# Exploring nanobody swaps against a DUF1858 protein

The target is a bacterial DUF1858 domain-containing protein.

Target sequence: MAKITKDTGIIDAVQEHPEIIEVFQEYGLGCIGCMAANFETIGEGAGAHGLDVDALIEDINKKISE

Starting nanobody, numbered sequentially along the chain: DVQLVESGGGLVQAGGSLRLSCAASGFTSDDQLDYWGRQAPGKGREWVSGILLKTGEIAYASSVKGRFTISRDNAKNTLYLQMNNLKPEDTALYYCARLIFSPPPPEYWGQGTQVTVSS

All structures and binding outcomes described here come from computation, and none has been measured.

## Step 1: P104S/E107D

What happens when P104S/E107D changes the binder's CDR3 loop? Predicted affinity falls, so the starting design remains the incumbent. Losing a proline may loosen the loop, but neither design is placed reliably on the target, so contacts cannot explain the result.

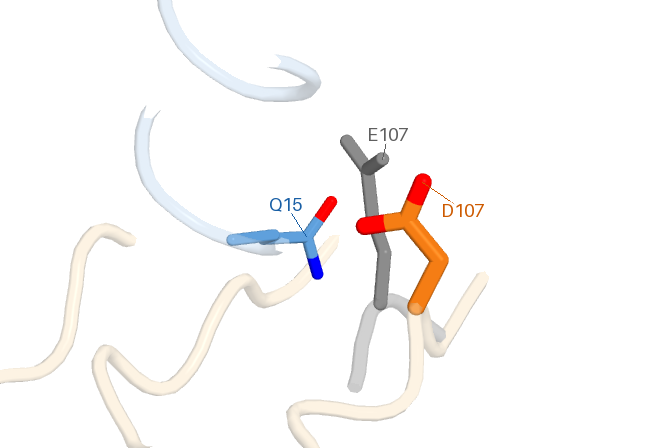
E107D near target Gln15, with the old binder laid onto the new pose; close-ups show the old side chain gray, the new one orange and target residues blue. These views use one predicted model apiece and draw its polar contacts as dashes; the text follows the consensus of the predictions, so the two can differ.

## Step 2: P105V

How does the neighboring CDR3 swap, P105V, fare? It scores below the incumbent and is dropped. Valine replaces the proline ring with a branched side chain, but the binding position remains uncertain.

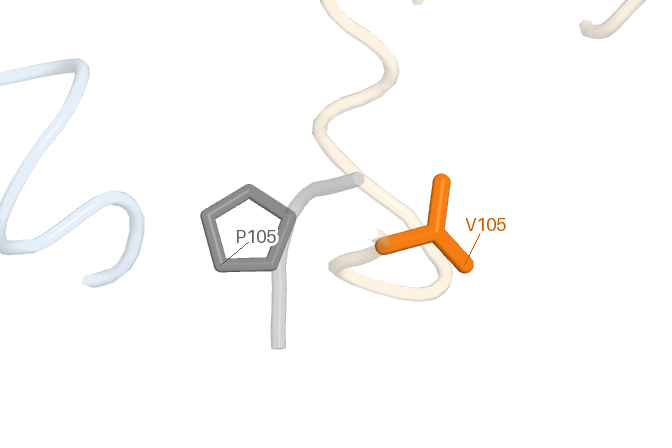
P105V, with the old binder laid onto the new pose and no target residue near enough to draw.

## Step 3: F101L

Does F101L, which trades an aromatic ring in CDR3 for an aliphatic side chain, make a difference? Predicted affinity is about the same, and the incumbent stays. Neither version has a dependable interface to compare.

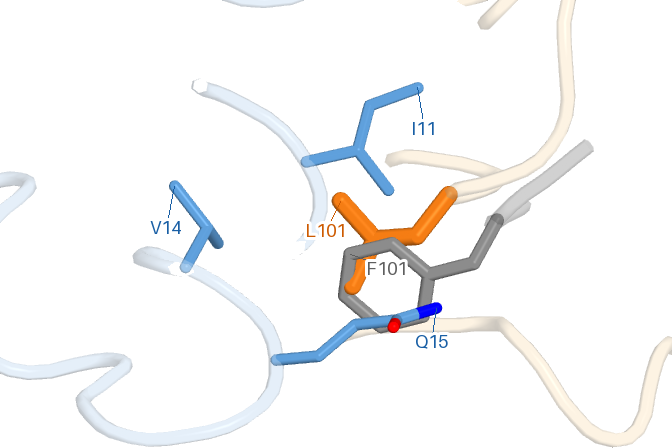
F101L with target Ile11, Val14 and Gln15.

## Step 4: L33F/F101G

What if L33F/F101G adds a ring to CDR1 and removes one from CDR3? The variant is predicted to bind more weakly and is set aside. Its placement is unresolved, and the effects of the two swaps cannot be separated.

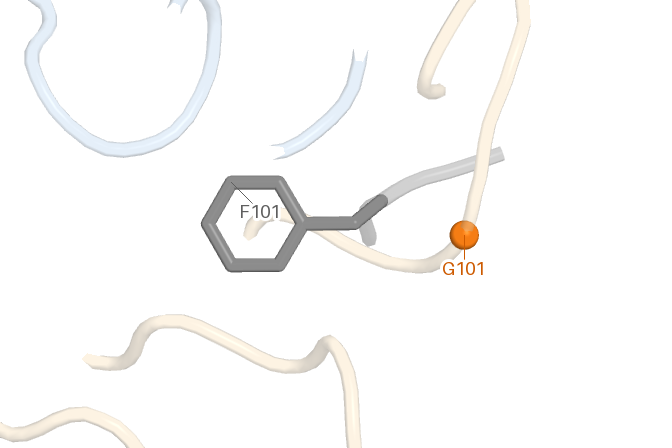
F101G, with the old binder overlaid on the new pose and no target residue within drawing range.

## Step 5: L52G

What comes of removing a CDR2 side chain with L52G? By the model, binding becomes less likely, so the binder keeps Leu52. Glycine may make the loop too flexible, though there are no trustworthy contacts to support an explanation.

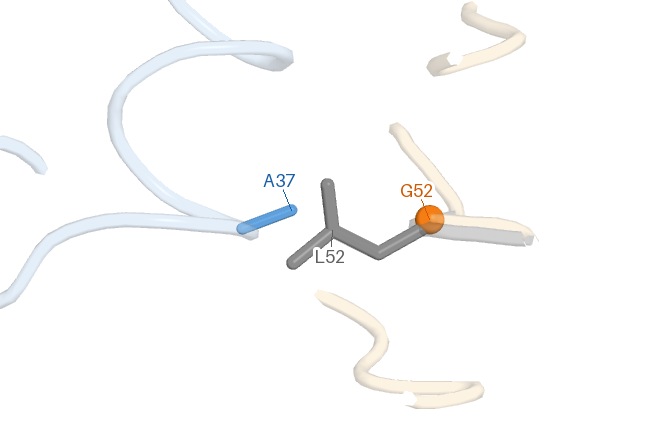
L52G near target Ala37, with the old binder laid onto the new pose.

## Step 6: A59N/E107H

How does the binder respond to A59N/E107H? It scores below the incumbent, and neither swap is kept. Adding an amide to CDR2 and removing a negative charge from CDR3 leaves its position on the target unsettled.

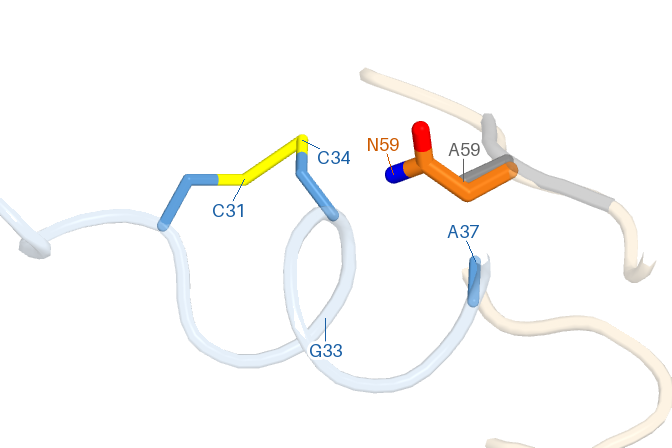
A59N with target Cys31, Gly33, Cys34 and Ala37, the old binder overlaid on the new pose.

## Step 7: F101N/P105L

What does F101N/P105L do in CDR3? Predicted affinity falls, and the incumbent stands. One position turns polar while the other gains hydrophobic bulk, but without a reliable complex the cause stays open.

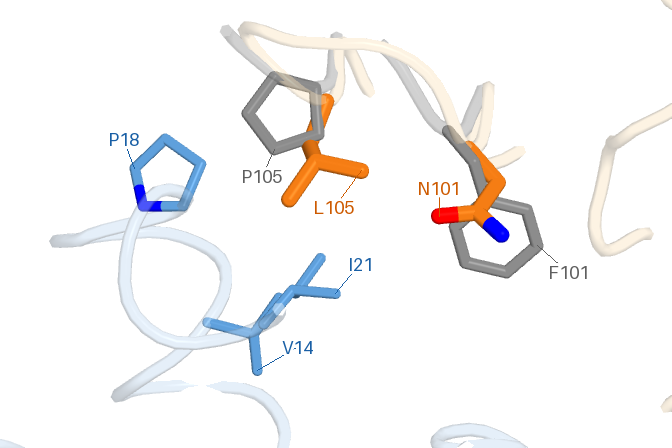
F101N/P105L with target Val14, Pro18 and Ile21, the old binder laid onto the new pose.

## Step 8: L99W/F101Y

Do the larger aromatic side chains of L99W/F101Y suit CDR3? This pair is predicted to bind more weakly, so the starting design continues. The added bulk brings no well-defined interface to interpret.

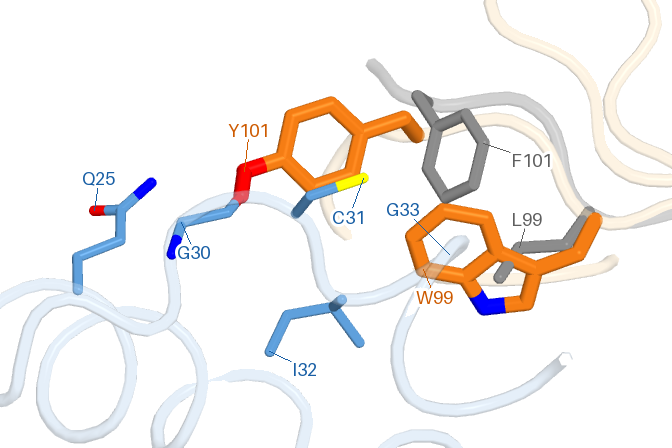
L99W/F101Y with target Gln25, Cys31, Ile32 and Gly33, the old binder overlaid on the new pose.

## Step 9: L52A/E57K

What follows when L52A/E57K shortens one CDR2 side chain and reverses the charge of another? Predicted affinity rises sharply, and the variant becomes the incumbent.

The binder now has a credible position on the target. Its Ala52 rests against target Gln15, while its Lys57 lies along target Glu16 and Pro18 and forms a salt bridge with Glu16. The original glutamate may have been repelled by that acidic site. Alanine may also allow a closer approach than leucine without the flexibility of the glycine in step 5. Because the swaps arrive together, neither can take sole credit.

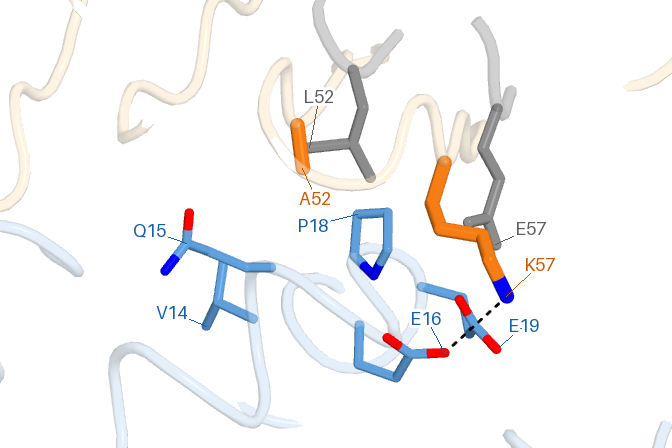
L52A/E57K with target Val14, Gln15, Glu16, Pro18 and Glu19.

## Step 10: T55R/L99N

How does T55R/L99N, adding a positive charge to CDR2 and an amide to CDR3, compare? It scores below the incumbent and is not carried forward.

Binder Thr55 touches target Gln15 and hydrogen-bonds to its backbone. Arg55 gives up that bond and makes salt bridges with target Asp12 and Glu16. In CDR3, Asn99 replaces leucine's packing against target Ile32 and Gly33 with a hydrogen bond to the Gly33 backbone. Among other shifts, binder Pro105 loses target Ala36 and Ala37. The new polar contacts may not repay the lost packing, although either swap could be responsible.

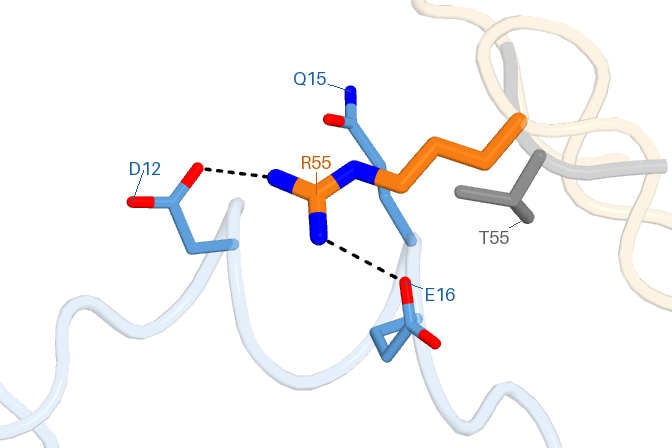
T55R with target Asp12, Gln15 and Glu16.

## Step 11: K54H/A59Y

What is the effect of placing two rings in CDR2 with K54H/A59Y? The variant is far less likely to bind, by the model, and is rejected.

In the incumbent, Lys54 meets target Gln15, and Ala59 sits against target Pro18 and Glu19. After the swaps, the binder can no longer be placed reliably. Tyrosine may be too large for alanine's space, and losing lysine's charge near an acidic surface may also matter.

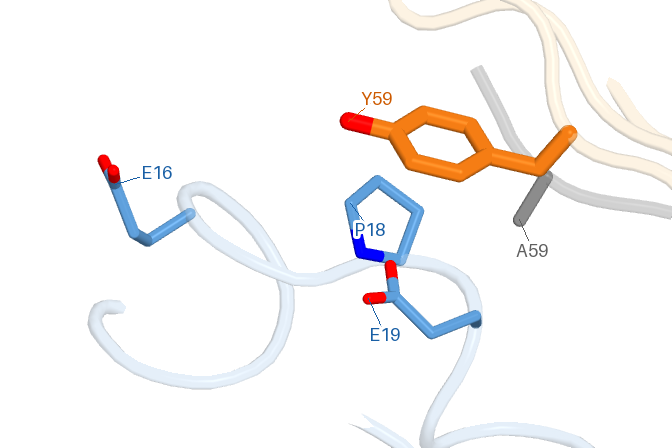
A59Y with target Glu16, Pro18 and Glu19.

## Step 12: D30L/Y35N

Where does the CDR1 pair D30L/Y35N lead? It is predicted to bind more tightly, and both swaps join the incumbent.

Binder position 30 has no consistent target contact before or after. Tyr35 has none either, and Asn35 only grazes target Ile21. Elsewhere, binder framework residue Trp47 gains contact with target Pro18. The benefit may come indirectly from how the binder settles, but the edited residues' own contacts do not explain it.

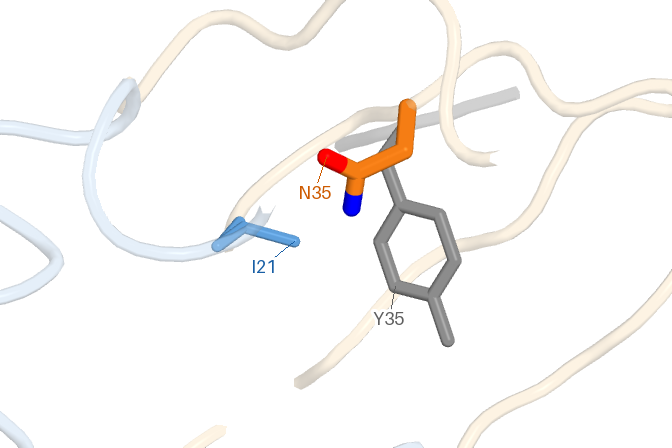
Y35N with target Ile21.

## Step 13: A52D/K57H

What happens when A52D/K57H revisits CDR2? Predicted affinity falls steeply, so the binder retains Ala52 and Lys57.

The incumbent's contacts with target Gln15, Glu16 and Pro18 give way to an uncertain placement. Aspartate brings negative charge toward an acidic region, and histidine, mostly neutral, is a poor substitute for lysine in a salt bridge. This fits the charge preference inferred in step 9, though neither swap is isolated.

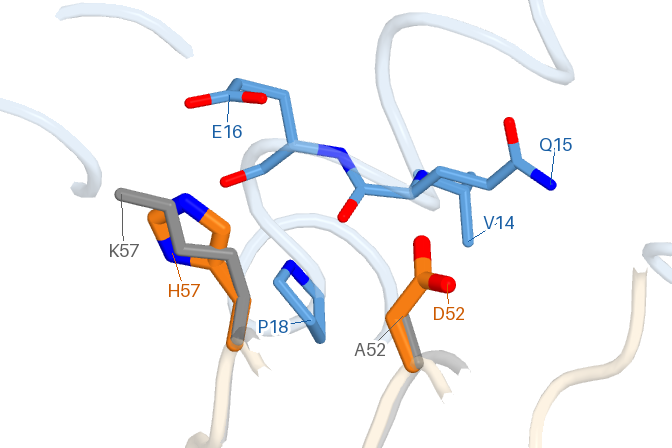
A52D/K57H with target Val14, Gln15, Glu16 and Pro18, the variant laid onto the earlier design's pose.

## Step 14: P105V

How does P105V fare in the present binder? It scores above the incumbent and takes its place.

Binder Pro105 has no steady hold on the target at this stage, whereas Val105 nestles against target Gly33, Ala36 and Ala37. These small residues plausibly leave a shallow surface that valine's methyl groups can cover. The same swap lowers predicted affinity in step 2, which suggests that its value depends on the rest of the binder positioning CDR3.

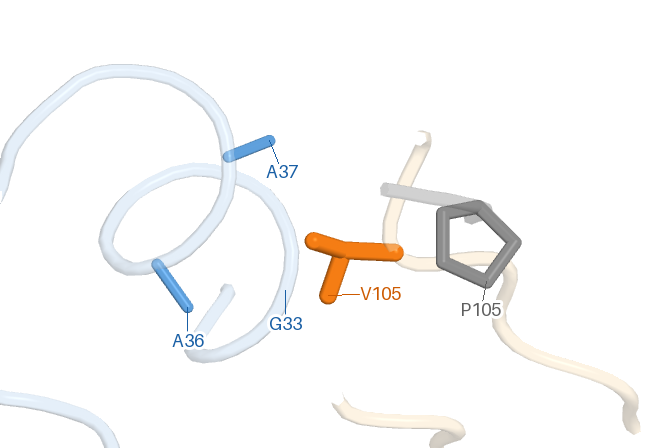
P105V with target Gly33, Ala36 and Ala37.

## Step 15: L99F

What does an aromatic ring bring to CDR3 in L99F? The variant is predicted to bind more weakly, and leucine stays.

Binder Leu99 covers target Ile32 and Gly33, but Phe99 meets only Ile32. Binder Glu107 gains hydrogen bonds to both residues' backbones and touches Gly33, apparently without compensating. The flat ring may fit this spot less well than a branched chain.

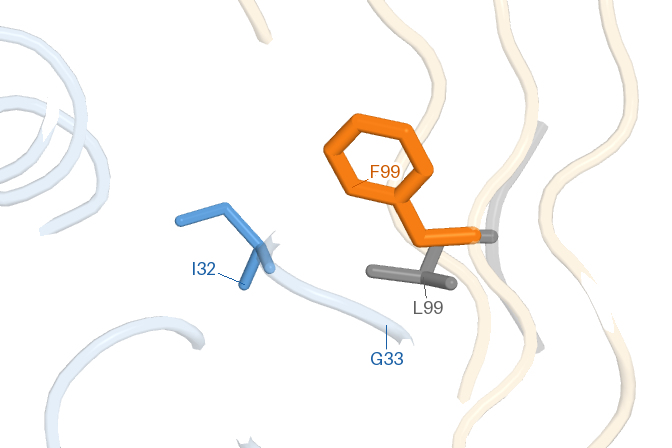
L99F with target Ile32 and Gly33.

## Step 16: L99I

Does moving the side chain's branch point with L99I matter? The variant scores about level with the incumbent, which keeps Leu99. Both isomers contact target Ile32 and Gly33, suggesting that size and aliphatic character count for more here than exact branching.

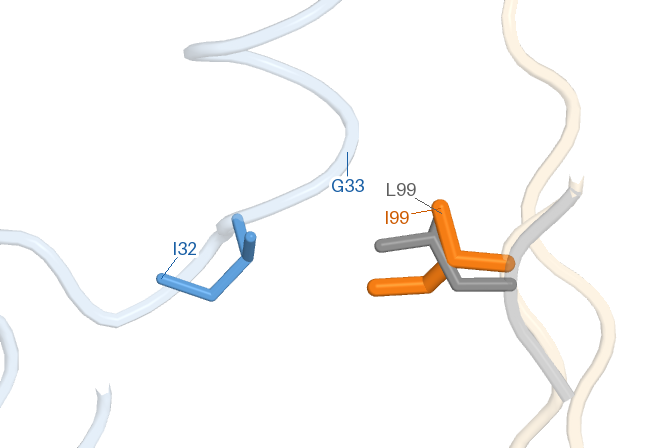
L99I with target Ile32 and Gly33.

## Step 17: F101N

What results from F101N alone, replacing a CDR3 ring with a small amide? Binding is less likely, by the model, and the swap is discarded.

Binder Phe101 spans target Ile11, Val14, Gln15 and Ala36, while Asn101 reaches only Ile11. Binder Val105 also loses target Gly33. New CDR1 contacts, from the Asp31 backbone to target Gln15 and from Leu33 to target Val14, seem insufficient to replace the ring's broad nonpolar surface.

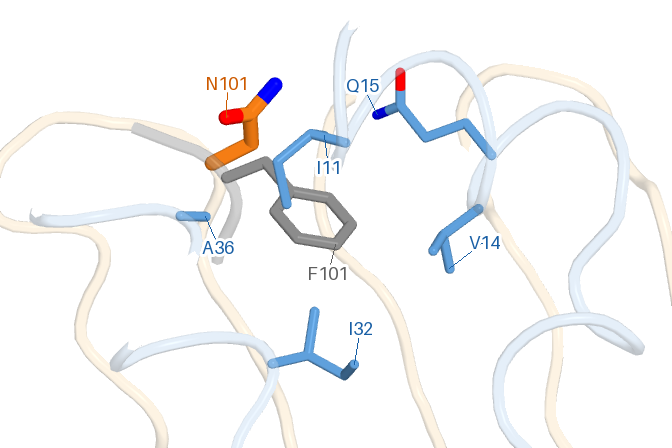
F101N with target Ile11, Val14, Gln15, Ile32 and Ala36.

## D30L/Y35N/L52A/E57K/P105V together

The best design overall is the incumbent from step 14. It scores far above the start and has a confidently predicted interface.

Its sequence: DVQLVESGGGLVQAGGSLRLSCAASGFTSLDQLDNWGRQAPGKGREWVSGIALKTGKIAYASSVKGRFTISRDNAKNTLYLQMNNLKPEDTALYYCARLIFSPPVPEYWGQGTQVTVSS

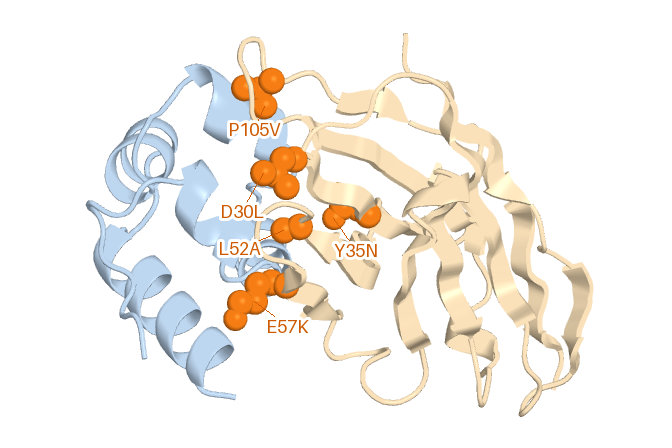
The whole final complex, with the target pale blue, the binder pale orange and side chains that differ from the start as orange spheres.

## What this target wants from a binder

Along the target's helical surface from Gln15 to Glu19, the predictions favor a CDR2 that combines small side chains with positive charge. Binder Ala52 and Ala59 fit closely, Lys57 pairs with target Glu16, and Lys54 and Thr55 meet target Gln15, the threonine bonding to its backbone. The binder's framework contributes too, though it is never varied: Trp47 lies against target Pro18, Ile21 and Glu22, and Ser62 hydrogen-bonds to target Glu22 and Lys63.

In CDR3, they favor hydrophobic side chains of suitable shape: leucine or isoleucine at 99 for target Ile32 and Gly33, phenylalanine at 101 for the patch around target Ile11 and Val14, and, once the binder is positioned, valine at 105 for target Gly33, Ala36 and Ala37.

The predictions argue against phenylalanine at binder position 99 and asparagine at 101. On the evidence of paired swaps, they also discourage making CDR2 more negative, crowding position 59, and trading nonpolar packing for extra polar contacts.